# Antibody variants against an Arc-like DNA binding domain-containing protein

The surface this antibody Fv covered on its target, an Arc-like DNA binding domain-containing protein, centred on a loop bearing an exposed phenylalanine and on the helix that follows it. Lysine and arginine side chains lined its edges.

Target sequence: MAGKKSFVLRIDPRDYAALEKWAADEFRSVNGQLEWILNKALKEAGRKRASSDSGDSTSDVSDTDE

Starting antibody: VH: QITLKESGPTLVKPTQTLTLTCTVSGFSLTSHAVHWIRQPPGKALEWLGVIDPKGNTRYNAAFMSRLTITKDNSKNQVVLTMNNMDPVDTATYYCARQDADSSVLDYWGQGTLVTVSS VL: DIQMTQSPSSLSASVGDRVTITCKASQDIYIFLAWYQQKPGKAPKLLIYDATYRATGVPDRFSGSGYGTDFTFTISSLQPEDIATYFCQQYDRLPYTFGQGTKLEIK

Predicted structure:
């Protein structure tokens, strides 16, 4: 897997079991399922790179602070 | 060395049942899903179905009434059964491994041409 | 089902040329797109996965780009051994679907 950033994710075993179940239901690897979830969450938060074909703006940098 | 090899009859009569066996080497059927794909002469590839490490299956809706995928982990074999063959089912049939990390179909068998003669 | 529309259907180019093939998905597939090379009578060979990553042993002249719905495959300098049909495939969701292919010929 050249070119991808890797790291160690430590999560609750019940969440991991849910993730495994979800990945299996979709016929994805666990890593693929995580990437799918992250893409969706980042898009919904306005933190994802816009499509390169549409001349889309990349100005979504205003996040709600806690 | 990862390999997959399809075997079975190359000529089938209309209405007969096709049985193809994919024999795998260099990986375990308990760690990787295996897919079946076909390519009619001069046409695009068509996905048929998948069997995952636990034996769960999913089939293309267009074929699911005729299609069964099974496996034997200890024999390293995945078996495609397709009922009621028709001349339009003439194609090269492939099995392919799903990579456990990226989910891409990273290794394919050489394929076997199945001709359904009218 | 996600339809994959590939362009062009055939292409003729000279050795050393830059070759570009495009693939458009009918729905957002994120990066879950692969490019394959298939020579007559042979199995598809994986070249690019997750839109941009070269598979092991694939020469640097092959590259991919894209995200979402629009994807591009590039051969930076065409070699004689690159004569083949190239096609894309999405694996975001089942059923997996394939582009119709681009037949690449050398002038």
């Amino acid at each position: 897997m050249a070119g991808k950033k890797s790291f160690v994710l430590r999560i609750d075993p019940r969440d991991y079991a849910a993730l495994e179940k979800w990945a299996a239901d979709e016929f994805r690897s666990v890593n693929g399922q995580l990437e799918w979830i992250l893409n969706k969450a980042l898009k919904e938060a306005g933190r994802k790179r816009a499509s390169s074909d549409s001349g889309d703006s990349t100005s979504d940098v205003s996040d709600t602070d806690e | 060395q990862i390999t997959l090899k399809e075997s079975g009859p190359t000529l089938v009569k209309p209405t007969q049942t096709l049985t193809l066996t994919c024999t795998v080497s260099g990986f375990s059927l308990t760690s990787h899903a295996v897919h079946w794909i076909r390519q009619p002469p001069g046409k695009a590839l068509e996905w048929l179905g998948v069997i995952d490490p636990k034996g769960n299956t999913r089939y293309n809706a267009a074929f699911m009434s005729r299609l069964t995928i099974t496996k034997d982990n200890s024999k390293n074999q995945v078996v495609l059964t397709m009922n009621n063959m028709d001349p339009v089912d003439t194609a090269t049939y492939y099995c392919a491994r799903q990579d456990a990390d990226s989910s891409v179909l990273d290794y394919w068998g050489q394929g076997t041409l199945v001709t359904v003669s009218s | 089902d996600i339809q994959m529309t590939q362009s062009p259907s055939s292409l003729s180019a000279s050795v050393g040329d830059r070759v570009t093939i495009t693939c458009k998905a009918s729905q957002d597939i994120y990066i879950f797109l692969a490019w394959y090379q298939q020579k007559p009578g042979k199995a598809p060979k994986l070249l690019i996965y997750d839109a941009t990553y070269r598979a092991t042993g694939v020469p640097d002249r092959f590259s991919g780009s894209g995200y979402g719905t629009d994807f591009t495959f590039t051969i930076s300098s065409l070699q004689p051994e690159d004569i083949a049909t190239y096609f894309c495939q999405q694996y975001d969701r089942l059923p997996y679907t394939f582009g119709q292919g681009t037949k690449l010929e050398i002038k």

All structures here were modelled, and every verdict on binding is a prediction drawn from them, not a measurement. Numbering runs sequentially along each chain; antibody residues are marked VH or VL, and unmarked residues belong to the target.

At the start, VH Val50, VH Asp52, VH Arg58 and VL Leu94 surrounded Phe27, while CDR-H3 hydrogen-bonded to the same loop. CDR-L1 lay along the helix from Glu35 to Lys43. Each candidate was compared with its parent, the best design up to that point.

Candidate 1. VH Q98W replaced a CDR-H3 glutamine that hydrogen-bonded to the backbone of Phe27. Predicted affinity was essentially unchanged, and the parent stayed. The variant could not be placed reliably, leaving this tolerance unexplained.

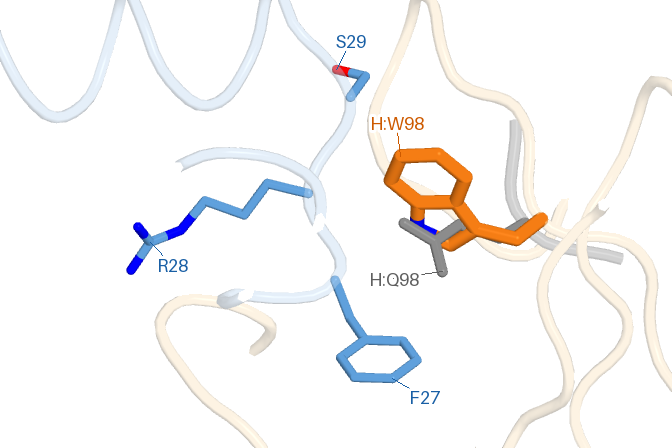
VH Q98W near target Phe27, Arg28 and Ser29, overlaid on the parent's pose, with the old side chain gray, the new one orange and target residues blue. The close-ups each come from a single predicted structure, whose polar contacts are dashed; the text counts only contacts that most of the models share.

Candidate 2. VL L94D put aspartate in place of a CDR-L3 leucine that rested against Phe27. The result was a predicted loss. No dependable structure emerged, but a charged group that prefers water is probably a poor partner for a phenyl ring.

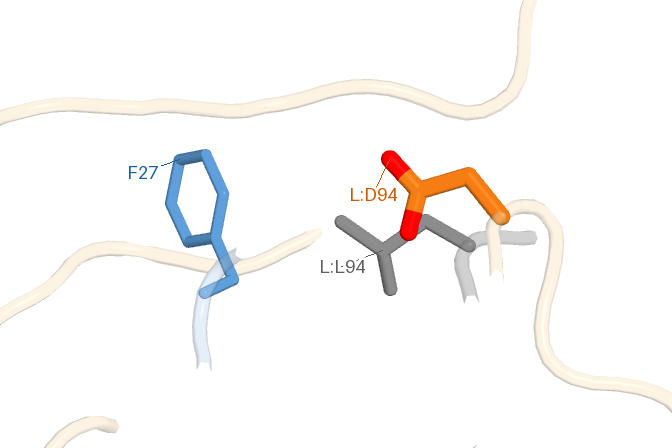
VL L94D beside target Phe27, overlaid on the parent's pose.

Candidate 3. VH N56L + VH R58W changed two CDR-H2 residues. The asparagine only grazed Phe27, whereas the arginine lay against it and hydrogen-bonded to the Asp25 backbone. The pair was expected to reduce affinity. The binding mode was uncertain, and although losing the arginine's bond is a plausible cause, this comparison could not separate the mutations.

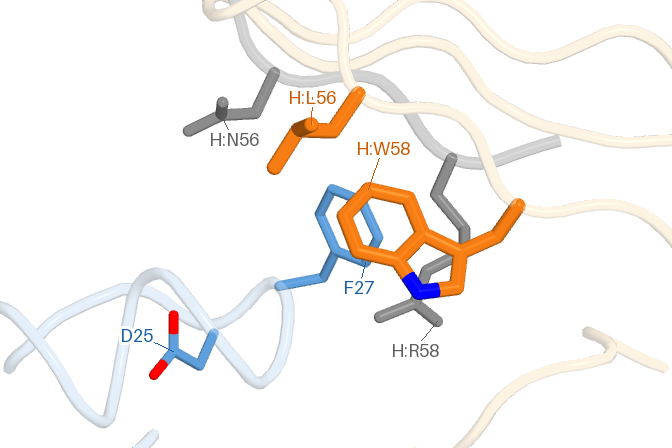
VH N56L + VH R58W with target Asp25 and Phe27.

Candidate 4. VH N56D gave that same asparagine position, at the fringe of Phe27, a negative charge. Predicted binding held about level, and the mutation was not kept. Its contacts could not be established, but a residue so peripheral may have had little to lose.

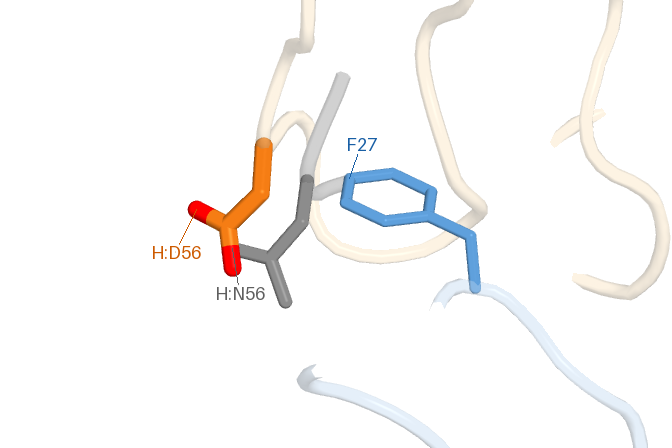
VH N56D near target Phe27.

Candidate 5. VH R58V replaced only the arginine that touched Asp25 and Phe27. A predicted loss followed. Although the model gave no trustworthy placement, valine's short side chain cannot donate a hydrogen bond, suggesting that arginine's reach or polar tip mattered.

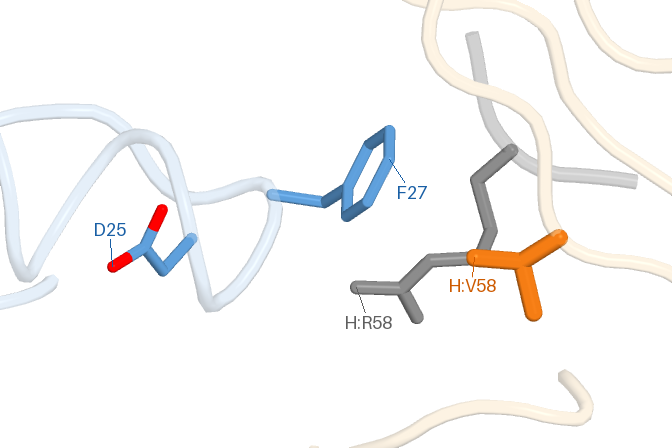
VH R58V with target Asp25 and Phe27.

Candidate 6. VH A100G + VL F32Y altered a CDR-H3 alanine that brushed Ser29 and a CDR-L1 phenylalanine lying against Glu35 and Trp36. This brought a predicted gain and became the parent. The antibody shifted, and VL Tyr32 kept its contact with Trp36 while hydrogen-bonding to that residue's backbone and to Asn39. VH Gly100 bonded to Ser29 through its own backbone. VH Asp101 and VH Ser103 released Ser29, the aspartate now engaging Lys4 and Asn31, though near the like-charged Glu35. Tyrosine's hydroxyl plausibly suited the partly polar helix face, but either mutation could have contributed.

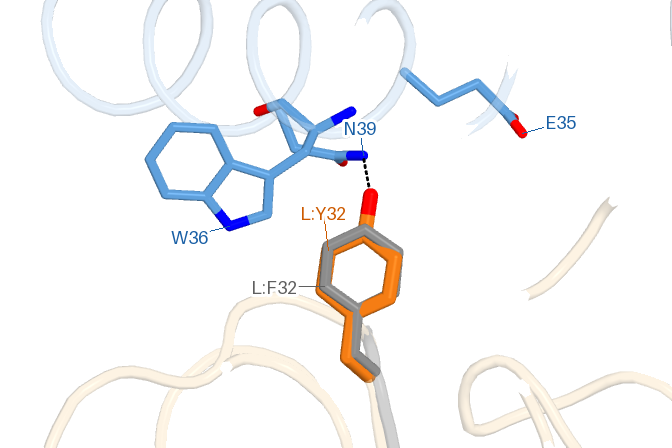
VL F32Y with target Glu35, Trp36 and Asn39, the earlier antibody overlaid on the new pose.

Candidate 7. VH R58I + VL D28F exchanged the arginine at Asp25 and Phe27, and a CDR-L1 aspartate salt-bridged to Lys43, for hydrophobic residues. The predicted loss was large. No reliable complex was obtained; removing polar anchors on both the loop and the helix may have compounded the cost.

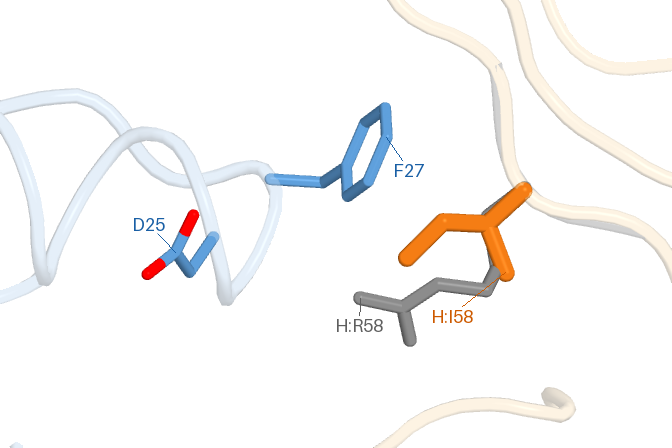
VH R58I with target Asp25 and Phe27, overlaid on the parent's pose.

Candidate 8. VH A33N + VH S102T changed residues in CDR-H1 and CDR-H3 that had no consistent target contact. The combination was expected to enhance affinity, and both were carried forward. VH Asn33 hydrogen-bonded to the Phe27 backbone, VH Thr102 remained unengaged, and VL Asp50 lost its salt bridge to Lys4. The new bond offers one explanation, though an effect of threonine on loop shape cannot be excluded.

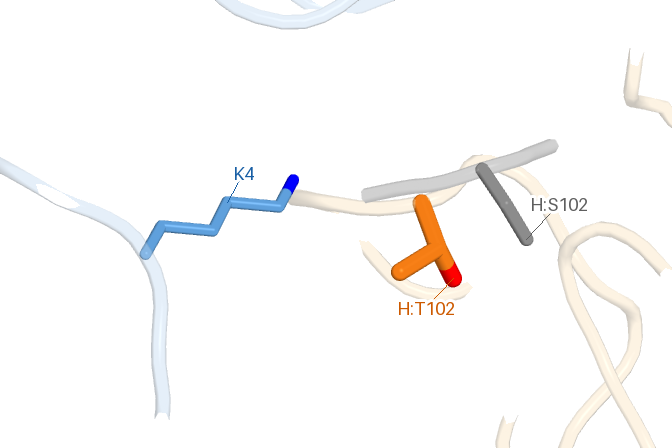
VH S102T with target Lys4.

Candidate 9. VL I31Y enlarged a CDR-L1 isoleucine that leaned on Arg49. The prediction was neutral, so isoleucine stayed. Tyrosine kept that contact and both touched and hydrogen-bonded to Asn39. Added contacts need not pay, perhaps because polar groups must shed water to make them.

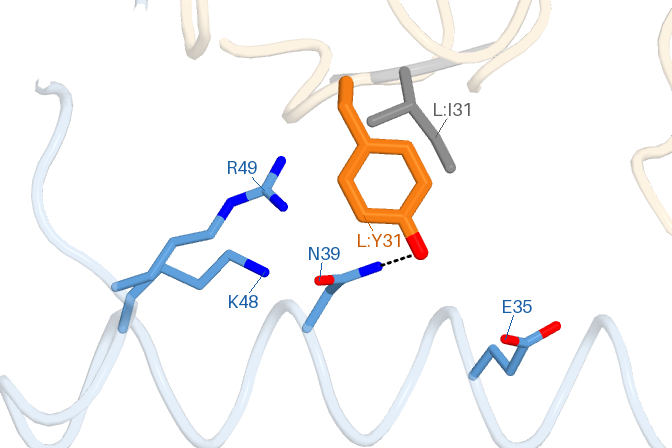
VL I31Y among target Glu35, Asn39, Lys48 and Arg49.

Candidate 10. VH N56F + VL D92K replaced the asparagine skirting Phe27 and a CDR-L3 aspartate that hydrogen-bonded to Trp36 and, through its backbone, to Arg28. Together they were expected to reduce affinity sharply. The geometry was unresolved, but lysine cannot accept a hydrogen bond from tryptophan and might repel Arg28. The phenylalanine may also have contributed.

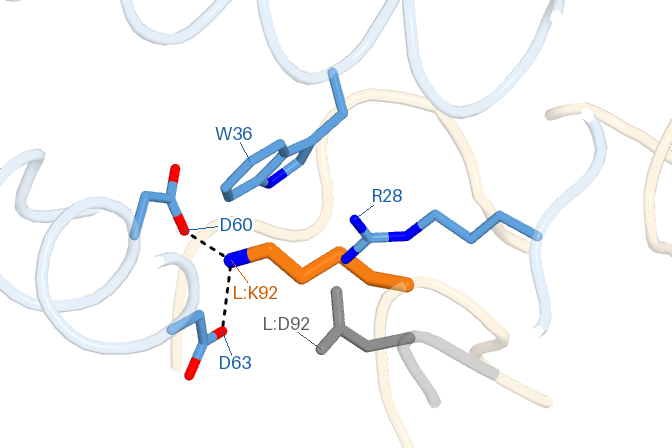
VL D92K with target Arg28, Trp36, Asp60 and Asp63.

Candidate 11. VH D52N + VL Y32N changed a CDR-H2 aspartate flanking Phe27 and the tyrosine bonded to Trp36 and Asn39. The outcome was a predicted loss. VH Asn52 still met Phe27, but VL Asn32 made no lasting contact, and the shifted VL lost packing against Lys43 and Arg49. Asparagine was probably too short to stand in for tyrosine, although its effect was not isolated.

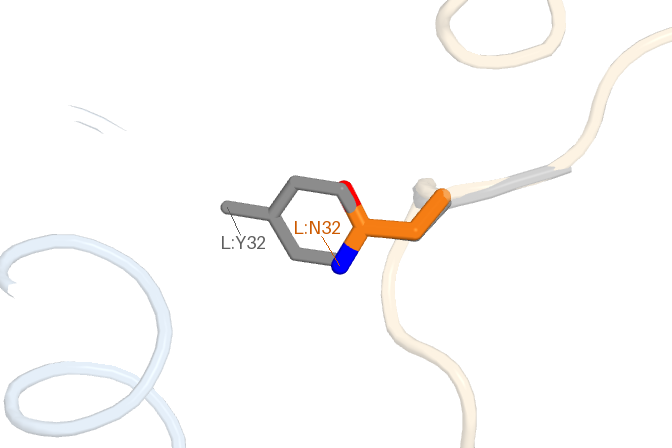
VL Y32N, with the earlier antibody overlaid on the new pose.

Candidate 12. VL Y30F + VL D50Y altered a CDR-L1 tyrosine lying across Lys40 and Lys43 and a CDR-L2 aspartate just reaching Arg49. Modelled affinity fell. In a shifted pose, VL Phe30 retained only Lys40, VL Tyr50 scarcely met Glu35, and VL Tyr32 lost its bond to the Trp36 backbone. The hydroxyl, the negative charge or both may have helped seat VL on this basic surface.

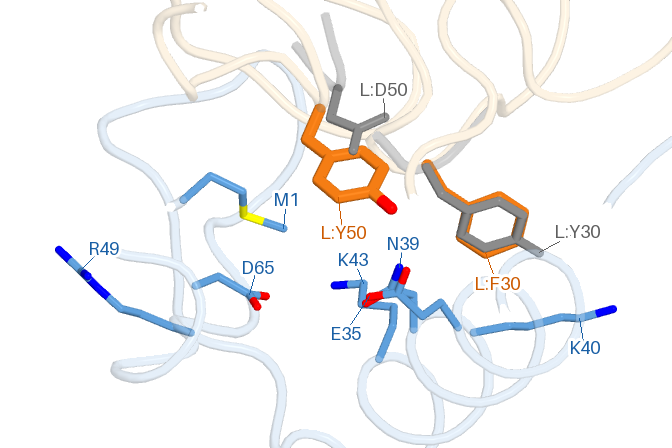
VL Y30F + VL D50Y with target residues including Glu35, Lys40, Lys43 and Arg49.

Candidate 13. VH T102R + VH S103R placed two arginines in CDR-H3, where the threonine had no regular partner and the serine lightly touched Arg28. This was expected to reduce affinity. VH Arg103 bonded to the Glu26 backbone but lay against the positive Arg28, while VH Arg102 approached Lys4. Charge repulsion, along with lost VL contacts at Trp36, Lys43 and Arg49, probably outweighed the new bonds.

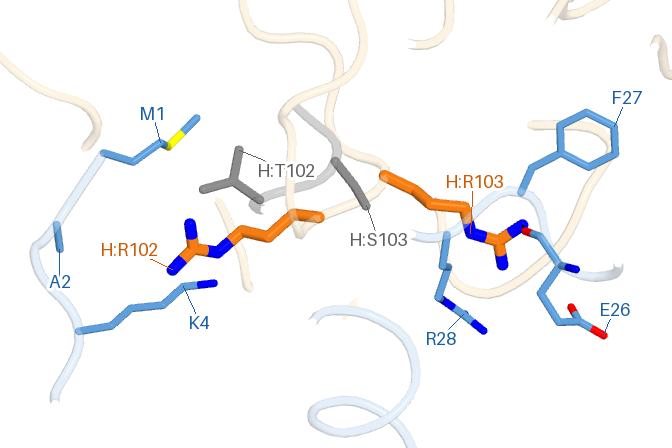
VH T102R + VH S103R with target residues including Lys4, Glu26 and Arg28.

Candidate 14. VH S103D turned the same serine at the edge of Arg28 into aspartate. The predicted gain was large, making this the new parent. As the pose adjusted, VH Asp103 settled against Arg28 and Ser29, hydrogen-bonding to the latter's backbone and side chain. The VH Asp101 backbone bonded to Ser29 and Asn31, while its side chain left both Lys4 and Glu35; VH Gly100 released Ser29. A compact carboxylate likely suited these hydrogen-bond donors and the neighbouring positive charge.

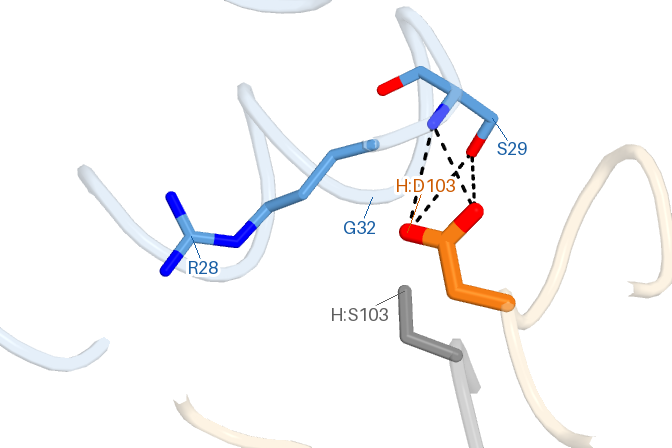
VH S103D with target Arg28, Ser29 and Gly32.

Candidate 15. VH D52F + VL Y32W enlarged the aspartate beside Phe27 and the tyrosine now bonded to Asn39 and the backbones of Glu35 and Trp36. A large predicted loss resulted. VH Phe52 touched Ala24 and Phe27, and VL Trp32 touched Glu35 and Trp36, but the tyrosine's hydrogen bonds vanished and VL Tyr30 left Lys40 and Lys43. Extra bulk apparently could not replace well-placed polar contacts.

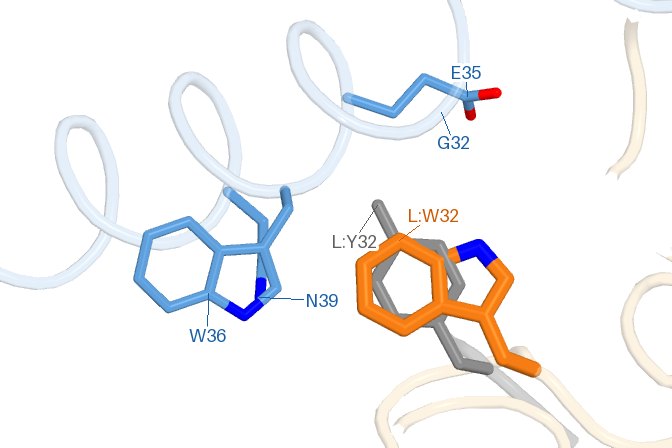
VL Y32W with target Gly32, Glu35, Trp36 and Asn39.

Candidate 16. VL Y30E + VL Y32A removed both CDR-L1 tyrosines, the first spanning Trp36, Asn39, Lys40 and Lys43, the second bonded to Glu35, Trp36 and Asn39. The change was expected to reduce affinity. VL Glu30 held only Asn39, VL Ala32 disengaged, and neighbouring contacts slipped as the antibody moved. A negative charge near the lysines seemingly could not make up for the missing rings.

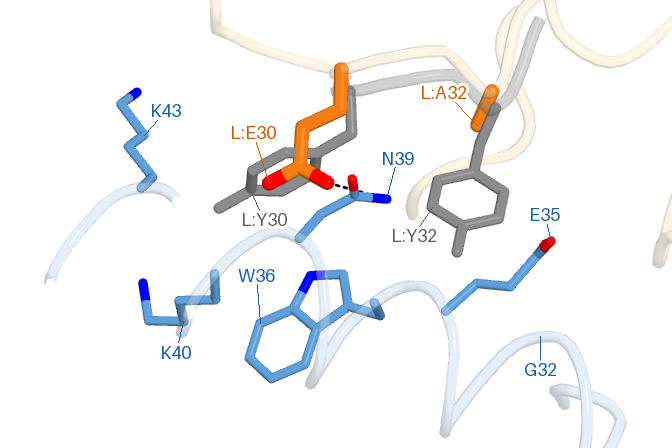
VL Y30E + VL Y32A with target residues including Trp36, Asn39, Lys40 and Lys43.

Candidate 17. VH D101R reversed the charge of a CDR-H3 residue whose side chain engaged Asn31 and whose backbone bonded to Ser29 and Asn31. Predicted affinity hardly moved, and the parent was retained. Arginine lost the side-chain contacts but kept the backbone bonds, and VH Gly100 regained Ser29. This position probably worked mainly through its backbone.

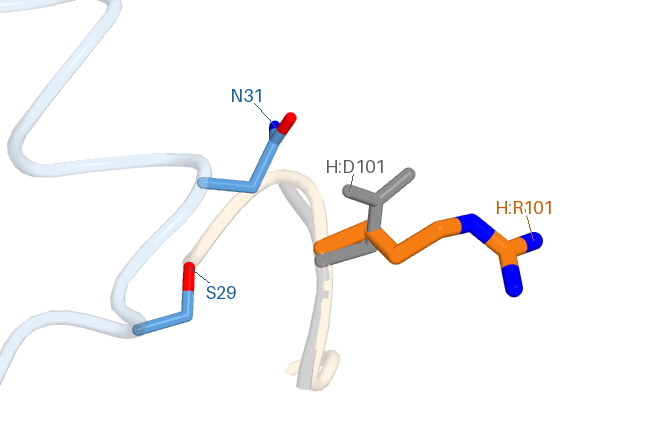
VH D101R with target Ser29 and Asn31.

The best design overall was candidate 14, carrying VH A33N + VH A100G + VH S102T + VH S103D + VL F32Y. It showed a large predicted gain over the start, with a confidently modelled interface.

Final antibody: VH: QITLKESGPTLVKPTQTLTLTCTVSGFSLTSHNVHWIRQPPGKALEWLGVIDPKGNTRYNAAFMSRLTITKDNSKNQVVLTMNNMDPVDTATYYCARQDGDTDVLDYWGQGTLVTVSS VL: DIQMTQSPSSLSASVGDRVTITCKASQDIYIYLAWYQQKPGKAPKLLIYDATYRATGVPDRFSGSGYGTDFTFTISSLQPEDIATYFCQQYDRLPYTFGQGTKLEIK

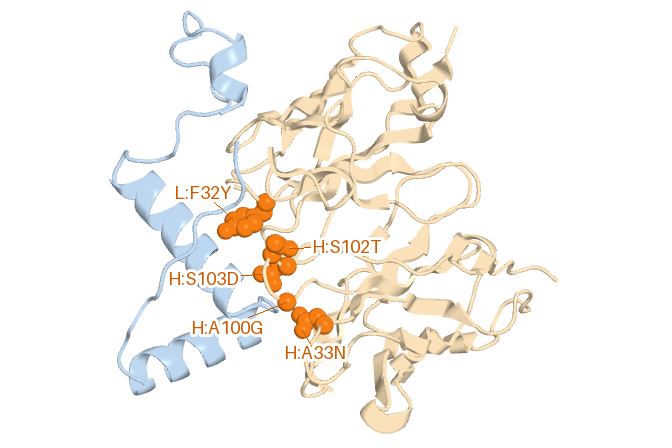
The final complex, with the target pale blue, the antibody pale orange and side chains that differ from the start as orange spheres.

On the target's loop, the predictions favor enclosing Phe27 with VH Val50, VH Asp52, a hydrophobic VL Leu94 and a long, hydrogen-bonding VH Arg58. They also favor polar partners for the loop's backbone, most clearly a small acidic residue at VH 103 beside Arg28 and Ser29, and possibly VH Asn33. Along the helix they favor tyrosines at VL 30 and VL 32, supported by aspartates at VL 28 and VL 92, although that evidence came from paired mutations. VH 56, VH 98, VH 101 and VL 31 each tolerated a substitution without benefit. The changes to avoid, by these predictions, are a negative charge at VL 94, replacement of VH Arg58, added positive charge near Arg28, and any residue at VL 32 lacking tyrosine's combination of ring and hydroxyl.